A tyrosine in a loop of the target, a bacterial ASCH domain-containing protein, is the landmark of this binding site: both the first and third helices of a 63-residue minibinder rest against it. All structures and binding effects described here come from computation and would have to be confirmed by experiment.

Target sequence: MKCYPLEIYQAPLNAILTGLKKVEIRTNNSYESIAYDQLKKGDRIAFQVISGPPFVGLDVIKPDALTVEVTEVRHYPDPKALLEGEGMEVLSNLCETLEEGVELLYSFHEYKEMIPKHGIFAIAIKPLNNDSITA

Starting binder: PPEDEKIAKELKELFDKLEEADNKDEIKRLMSKIEKLINEIEDPELKEIMLEIYKRMVPRMFG

Predicted structure:
């Protein structure tokens, strides 16, 4: 349907490739061009690997690192509902408790403001096989 | 300010370490130290820029 570029770091991209990370968590924000409330099953995400300290910039180091298919977009009213529905593993088990995970998600840039307006999205993704792209 | 320049250099190193960290205790330690250093920045414009960058970085690592 549509293909959207999205920035990611190398470590979570590696987790997608190995199957450890099956869900990307986002909400609408002012610094990405994607309206996540418009994202649909069958759309594609073209991940671009970024790197760098903030003073030399978050430079794109791999502009075409991995394309994935969106297999489902699950919409939740808030972080608590998302974590209850998805499990704590969607935050790479970084948080021990639900409350820690909720606090982390609200700490993301603009999420405290944007989640009340748009909700929050669990974007289920699958790496594309090259033969399906090139054929 | 000279103290802000020193903080900014240290933040650069901490962001690099956070990007490569694969242990959750180390990740939590780095995040706590980064947040503390950002709060110590005197120039309010630089502080806001550094906080915004950090808060944009975290969802691309852990979202």
């Amino acid at each position: 349907m549509k293909c959207y570029p999205l920035e990611i770091y190398q470590a979570p991209l590696n987790a997608i490739l190995t199957g450890l990370k099956k869900v990307e968590i986002r909400t609408n924000n002012s610094y990405e061009s994607i309206a996540y409330d418009q994202l649909k099953k069958g759309d594609r995400i073209a991940f671009q690997v970024i790197s760098g300290p903030p003073f030399v910039g978050l430079d794109v180091i791999k502009p075409d690192a991995l394309t994935v298919e969106v297999t489902e977009v699950r919409h939740y009213p808030d972080p608590k509902a998302l974590l209850e529905g998805e499990g704590m593993e969607v935050l790479s088990n970084l948080c021990e408790t639900l409350e820690e995970g909720v606090e982390l998600l609200y700490s993301f840039h603009e999420y405290k403001e944007m989640i009340p307006k748009h909700g929050i999205f669990a974007i289920a993704i699958k790496p594309l096989n090259n033969d399906s792209i090139t054929a | 300010p000279p103290e802000d320049e020193k903080i900014a250099k240290e933040l650069k190193e901490l962001f690099d370490k956070l990007e490569e960290a694969d242990n959750k205790d180390e990740i939590k330690r780095l995040m706590s130290k980064i947040e503390k250093l950002i709060n110590e920045i005197e120039d309010p414009e630089l502080k806001e820029i550094m906080l915004e960058i950090y808060k944009r970085m975290v969802p691309r690592m852990f979202g």

That tyrosine is target Y9, and binder residues E19, M57, R60 and M61 gather around it. The binder's helix 3 also runs past target Y31, F108 and H109, while helix 2 lies against target L94. Each mutant is made from the working design, the best so far, and compared with it. Mutations always refer to the binder.

The first mutant is K12->Y/E52->N. K12, in helix 1, has no lasting contact with the target, and E52, in helix 3, leans on target H109. Predicted binding is unchanged. Y12 reaches target P53 and N52 stays against H109, so an added contact need not bring an advantage.

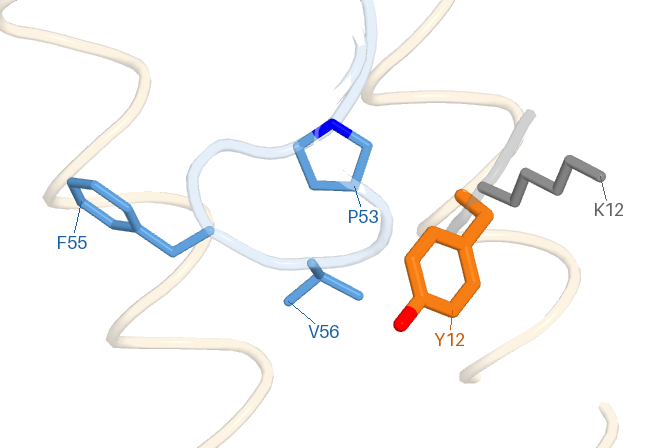
K12->Y beside target P53, F55 and V56, with the old side chain gray, the new one orange and target residues blue. Throughout, dashed lines are the polar contacts of just the one model drawn; the description keeps to bonds found in a majority of the models.

R60->G removes a helix 3 side chain that forms salt bridges with target E7 and E32 and lies against Y9 and Y31; its backbone also hydrogen-bonds to that of Y9. Predicted affinity stays about level. Glycine only grazes the target, while binder R56 picks up target F55. The salt bridges may be worth little overall, since charged groups must shed water to pair.

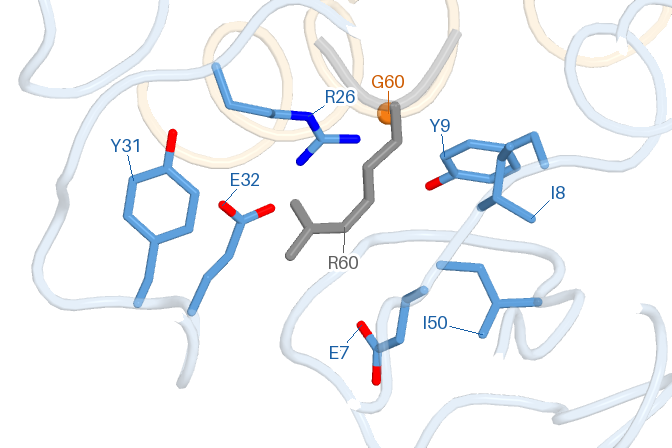
R60->G among target residues including E7, Y9, Y31 and E32.

M50->Y/E52->Q alters two helix 3 residues: M50, which makes no steady target contact, and E52, next to target H109. There is no predicted gain or loss. Neither new side chain engages the target, and binder R60 loses its backbone hydrogen bond to target Y9, suggesting that both lost contacts are dispensable here.

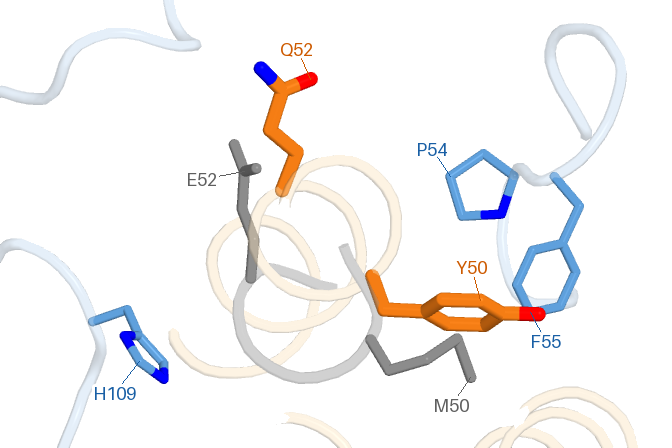
M50->Y/E52->Q with target P54, F55 and H109.

E52->A trims the same glutamate beside target H109 to a methyl group. Predicted binding holds steady. Alanine just brushes the histidine, so the glutamate's length and charge appear to contribute little.

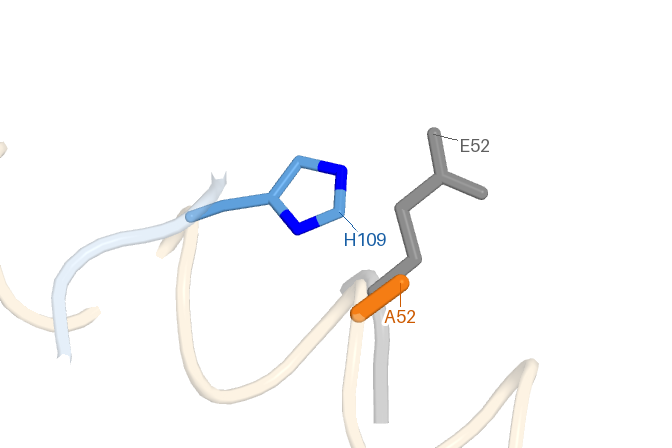
E52->A next to target H109.

In A8->L/R56->M, A8 is a helix 1 residue off the interface, and R56, in helix 3, rests on target Y31 and H109. This mutant is predicted to bind about as well as the working design. L8 finds no partner, while M56 keeps both neighbors and adds target F55; binder R60 lets go of Y31. Methionine plausibly stands in for arginine's long hydrocarbon stem.

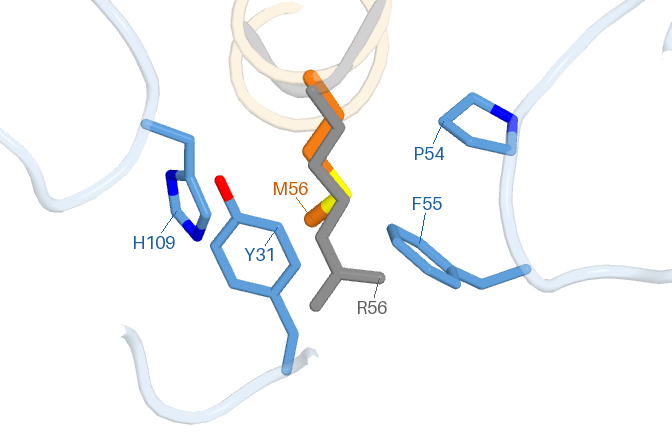
R56->M with target Y31, P54, F55 and H109.

R60->H puts a short aromatic side chain in place of the arginine paired with target E7 and E32. Predicted affinity is lower. The binder can no longer be placed reliably, so its contacts cannot explain why. Because glycine is tolerated here, an awkward fit of the polar ring seems likelier than a need for the salt bridges.

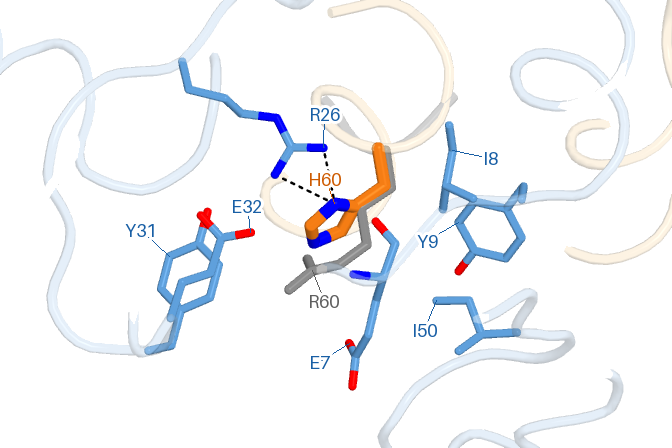
R60->H near target E7, Y9, R26, Y31 and E32.

I53->V/M61->H shortens I53, which skims target P54, and replaces M61, which sits against target Y9, both in helix 3. The result is a predicted loss. The modelled binding position is uncertain. A polar ring may serve Y9 less well than a flexible methionine, but either mutation could be responsible.

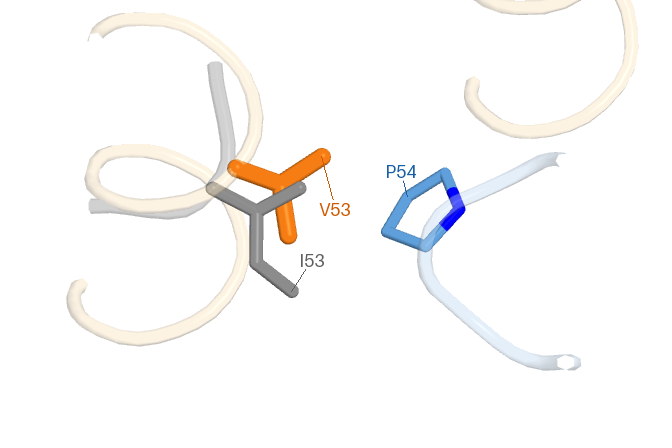
I53->V near target P54, with the mutant laid onto the earlier design's pose.

E52->N/M61->L changes the glutamate at target H109 and the methionine at target Y9. The mutant is predicted to bind more weakly, and no dependable arrangement of the complex emerges. Since N52 was tolerated in another pairing, suspicion falls on M61->L. Leucine is hydrophobic too, so methionine's slender, unbranched shape may matter.

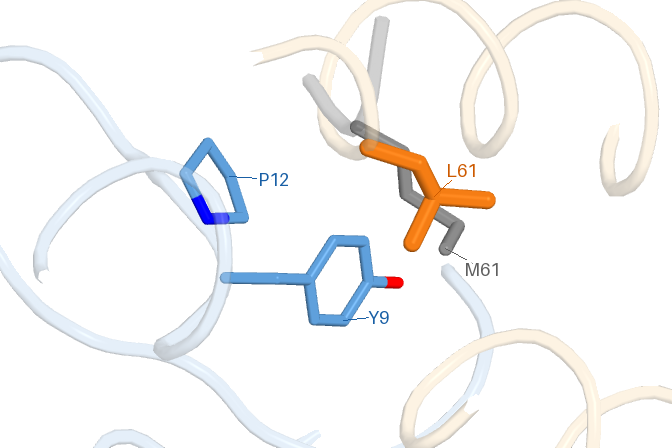
M61->L beside target Y9 and P12.

R56->V swaps the arginine lying on target Y31 and H109 for a small, branched side chain. Predicted binding is much the same. Valine retains those neighbors and adds target P54 and F55. Elsewhere, binder K24 gains target N93 and binder E52 gains F55, but binder R60 loses Y31 and its backbone bond to Y9, so the changes may cancel.

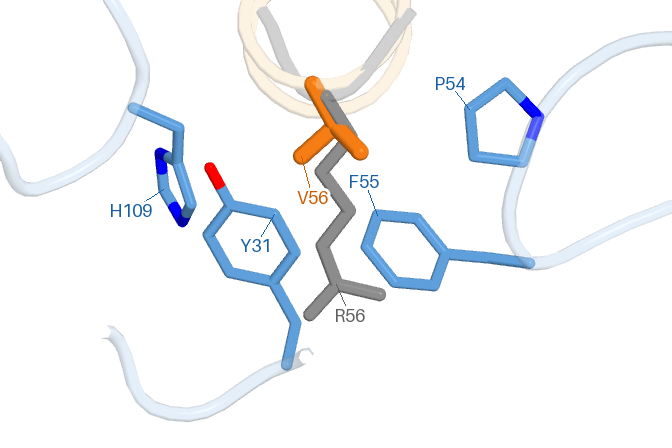
R56->V with target Y31, P54, F55 and H109.

S32->A affects a helix 2 serine with no regular target partner. Predicted affinity is unchanged. Alanine generally favors helices, but it makes no steady contact either, which probably explains the result.

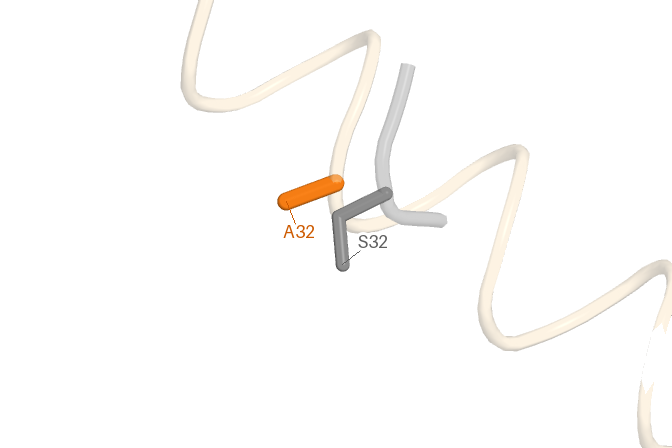
S32->A, with no target residue close enough to be drawn.

F15->H/L46->V changes residues in helices 1 and 3, neither in sustained contact with the target. The pair leaves predicted binding where it was. H15 hydrogen-bonds to target Y9 and the backbone of G52 and touches P54, binder L11 meets target F55, and V46 stays clear. The new hydrogen bonds may merely replace ones made with water.

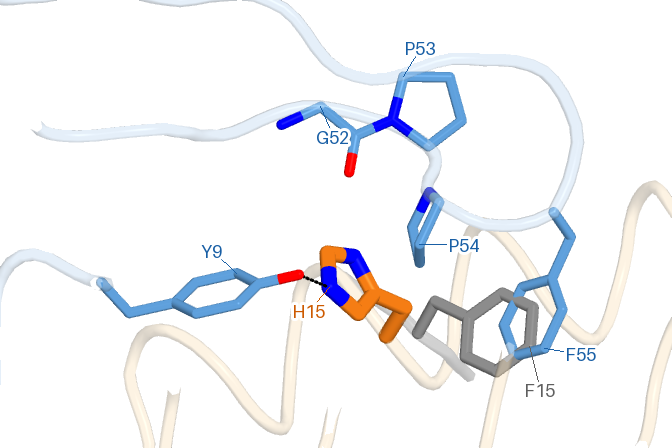
F15->H with target Y9, G52, P53, P54 and F55.

R60->L exchanges the arginine that pairs with target E7 and E32 for a nonpolar side chain. Predicted binding is improved, and this mutant becomes the working design. L60 nestles against target E7, Y9 and F55; binder M31 reaches target L94, and the backbone of binder P59 hydrogen-bonds to target R26. Leucine may suit this partly aromatic surface by supplying hydrophobic contact that neither glycine nor polar histidine offers.

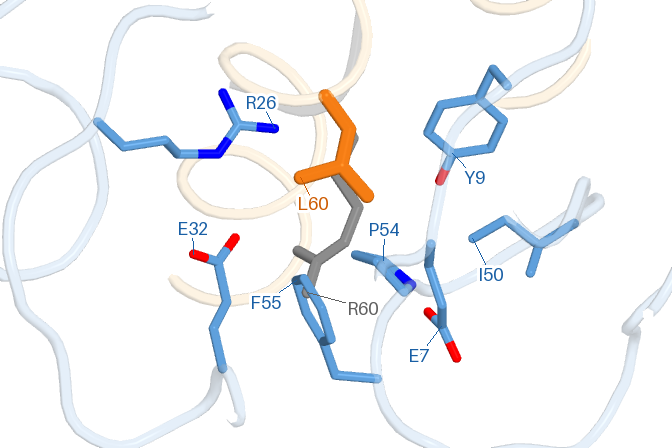
R60->L among target residues including E7, Y9, P54 and F55.

E52->I/V58->K replaces the helix 3 residues touching target H109 and F108, respectively. The predicted gain is large, and both mutations are carried forward. I52 stays on H109, while K58 lies along target F108 and S107 and hydrogen-bonds to the serine. Binder R56 gains a hydrogen bond to H109, and binder M31 leaves target L94. Lysine's long stem and polar tip seem well matched to a ring beside a serine, although neither mutation is tested alone.

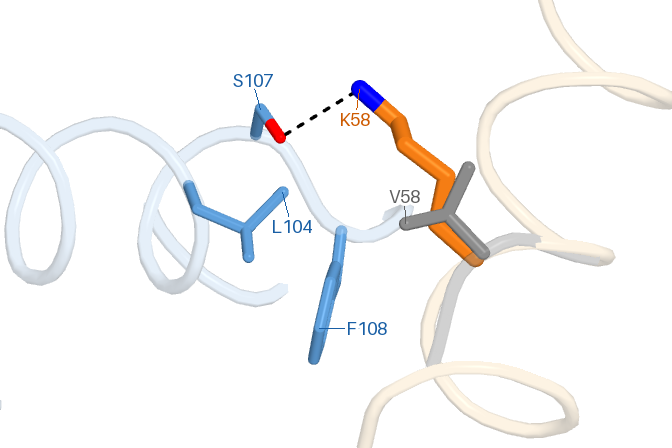
V58->K beside target L104, S107 and F108.

I52->H/G63->M changes the isoleucine at target H109 and the binder's terminal glycine, whose backbone hydrogen-bonds to target K21 and I25. Predicted affinity is far lower. M63 sits instead against target A11, P12 and A15, with a backbone bond to S92. H52 touches target F55 and H109, while binder R56 loses its H109 hydrogen bond and binder L60 loses F55. A bulky side chain probably forces the terminus out of its niche, though H52 may share the blame.

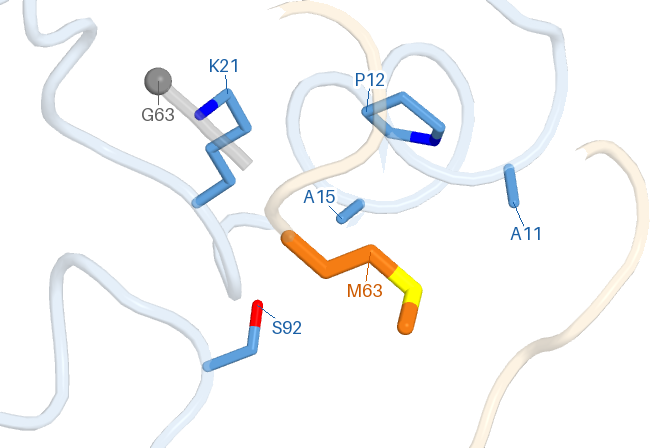
G63->M with target A11, P12, A15, K21 and S92, the old binder laid onto the new pose.

I52->T/L60->R puts threonine beside target H109 and restores arginine where leucine now contacts target E7, I8, Y9, P54 and F55. Predicted binding is about the same, so the working design keeps I52 and L60. T52 still touches H109, and R60 regains the E7 salt bridge and Y9 backbone bond, but binder R56 loses F55 and its H109 hydrogen bond. Leucine's earlier advantage may therefore depend on the surrounding sequence.

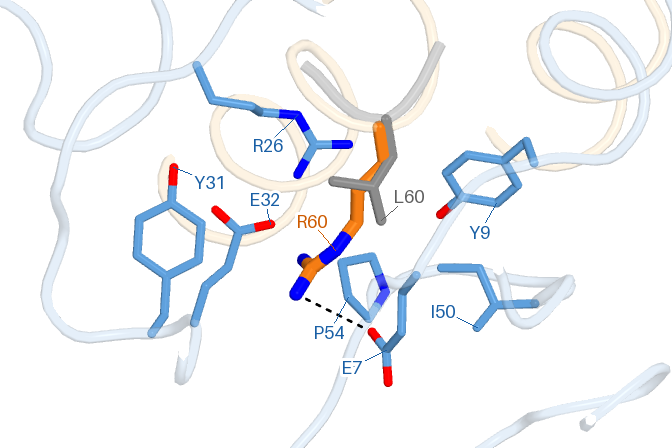
L60->R near target E7, Y9, Y31, E32 and P54.

K28->A/R56->A removes two positive charges. K28, in helix 2, lies on target L94, hydrogen-bonds to its backbone and pairs with E100; R56 contacts target Y31, F55 and H109. Predicted binding is reduced. A28 loses touch with the target, and A56 reaches only P54 and F55, while nearby helix 3 contacts shuffle. The earlier tolerance of methionine and valine at 56 points toward K28->A, but alanine may also be too small at 56.

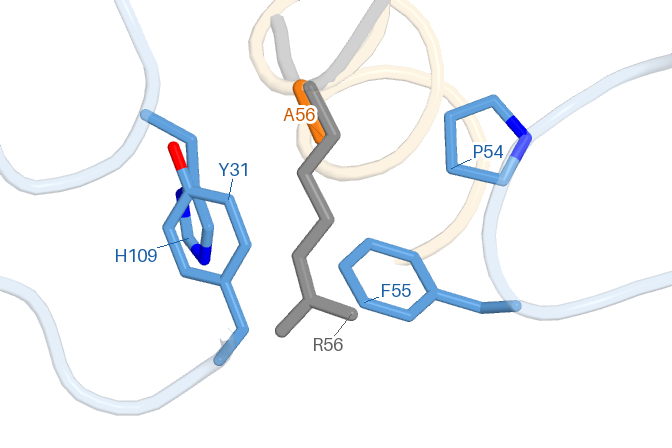
R56->A with target Y31, P54, F55 and H109.

K28->A/F62->Y combines the same lysine truncation with a hydroxyl added to F62, a helix 3 residue that also rests on target L94. This brings a predicted loss. A28 is again out of contact, Y62 touches target L94 and L104, and binder E19 loses target Y9 and its hydrogen bonds to S51 and G52, while binder F15 meets target G52 and P53. The shared K28->A is a plausible cause of both losses, though it is never isolated.

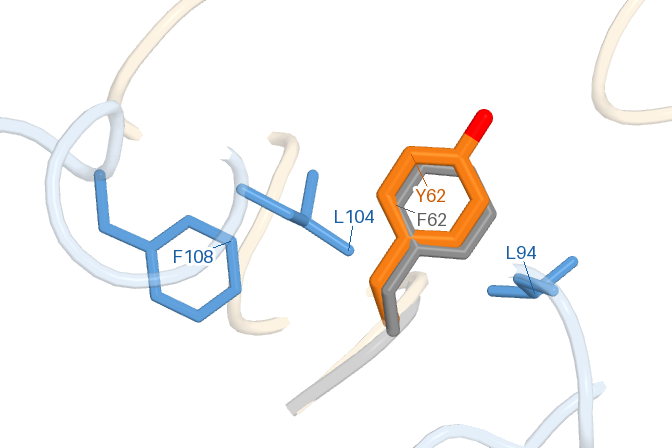
F62->Y beside target L94, L104 and F108.

K55->L/P59->G lies in helix 3, where K55 touches target H109 and shares a backbone hydrogen bond with it, and P59 sits against target F108. The mutant is predicted to bind more tightly and becomes the working design. L55 stays on H109 without that bond, G59 only skims target R26 and F108, and binder K58 keeps its hydrogen bond to target S107 but lies less closely against it. These contacts do not explain the gain. Removing a proline may ease strain in the helix, or leucine may suit the histidine ring.

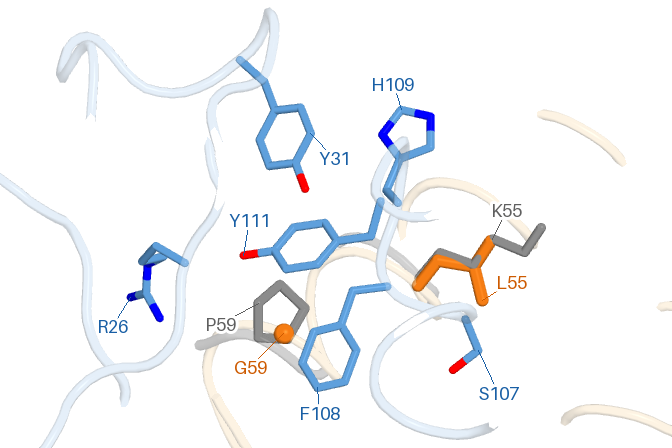
K55->L/P59->G with target R26, Y31, S107, F108, H109 and Y111.

E19->F/R56->V replaces two charged residues. E19, in helix 1, touches target Y9 and hydrogen-bonds to S51 and the backbone of G52; R56 rests on target Y31 and F55 and hydrogen-bonds to H109. Predicted affinity is lower. Both replacements stay against the target but make no hydrogen bonds to it, and binder L60 loses target P54 and F55. R56->V alone was neutral, which implicates E19->F, but that was before R56 had its bond to H109, so both may contribute.

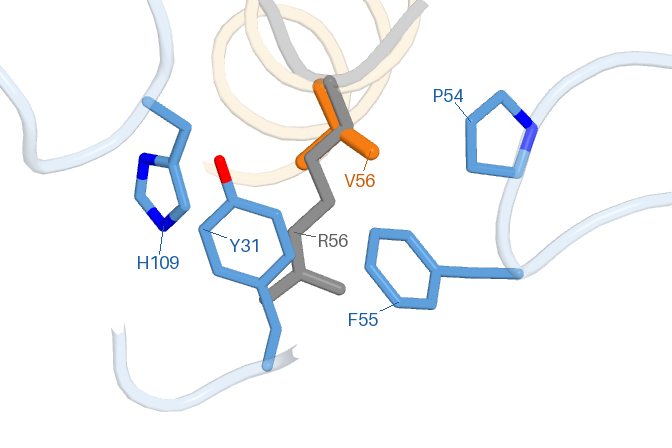
R56->V beside target Y31, P54, F55 and H109.

The best design overall carries E52->I/K55->L/V58->K/P59->G/R60->L. It is predicted to bind far more tightly than the start, and its interface is modelled with confidence.

Final binder: PPEDEKIAKELKELFDKLEEADNKDEIKRLMSKIEKLINEIEDPELKEIMLIIYLRMKGLMFG

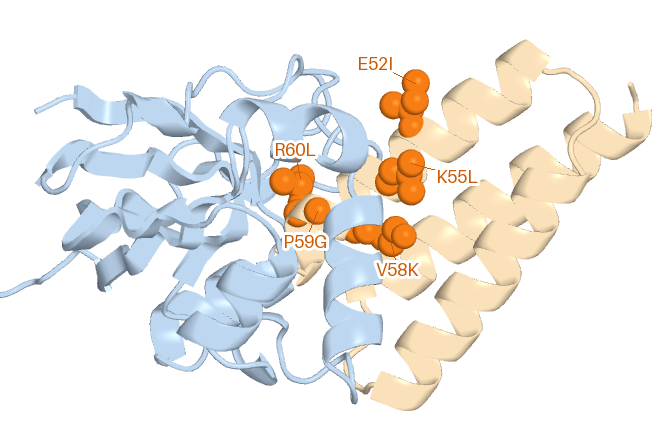
The whole final complex, with the target pale blue, the binder pale orange and side chains that differ from the start as orange spheres.

The predictions favor a binder whose helix 3 presents nonpolar side chains, M57, L60 and M61, to the target patch formed by Y9, P54 and F55. Along target S107, F108 and H109, they favor I52 together with K58, and L55 together with G59. Binder position 52 accepts many side chains, and position 56 tolerates methionine or valine in the starting sequence, though the best design keeps arginine.

Around that core, the predictions favor keeping binder E19 for hydrogen bonds to target S51 and G52, binder K28 and F62 against target L94, with the lysine paired to E100, and a terminal glycine whose backbone can reach target K21 and I25. They argue against histidine at binder position 60 and, on the less direct evidence of paired mutations, against histidine or leucine at 61, alanine at 28, phenylalanine at 19 and especially a bulky side chain at 63.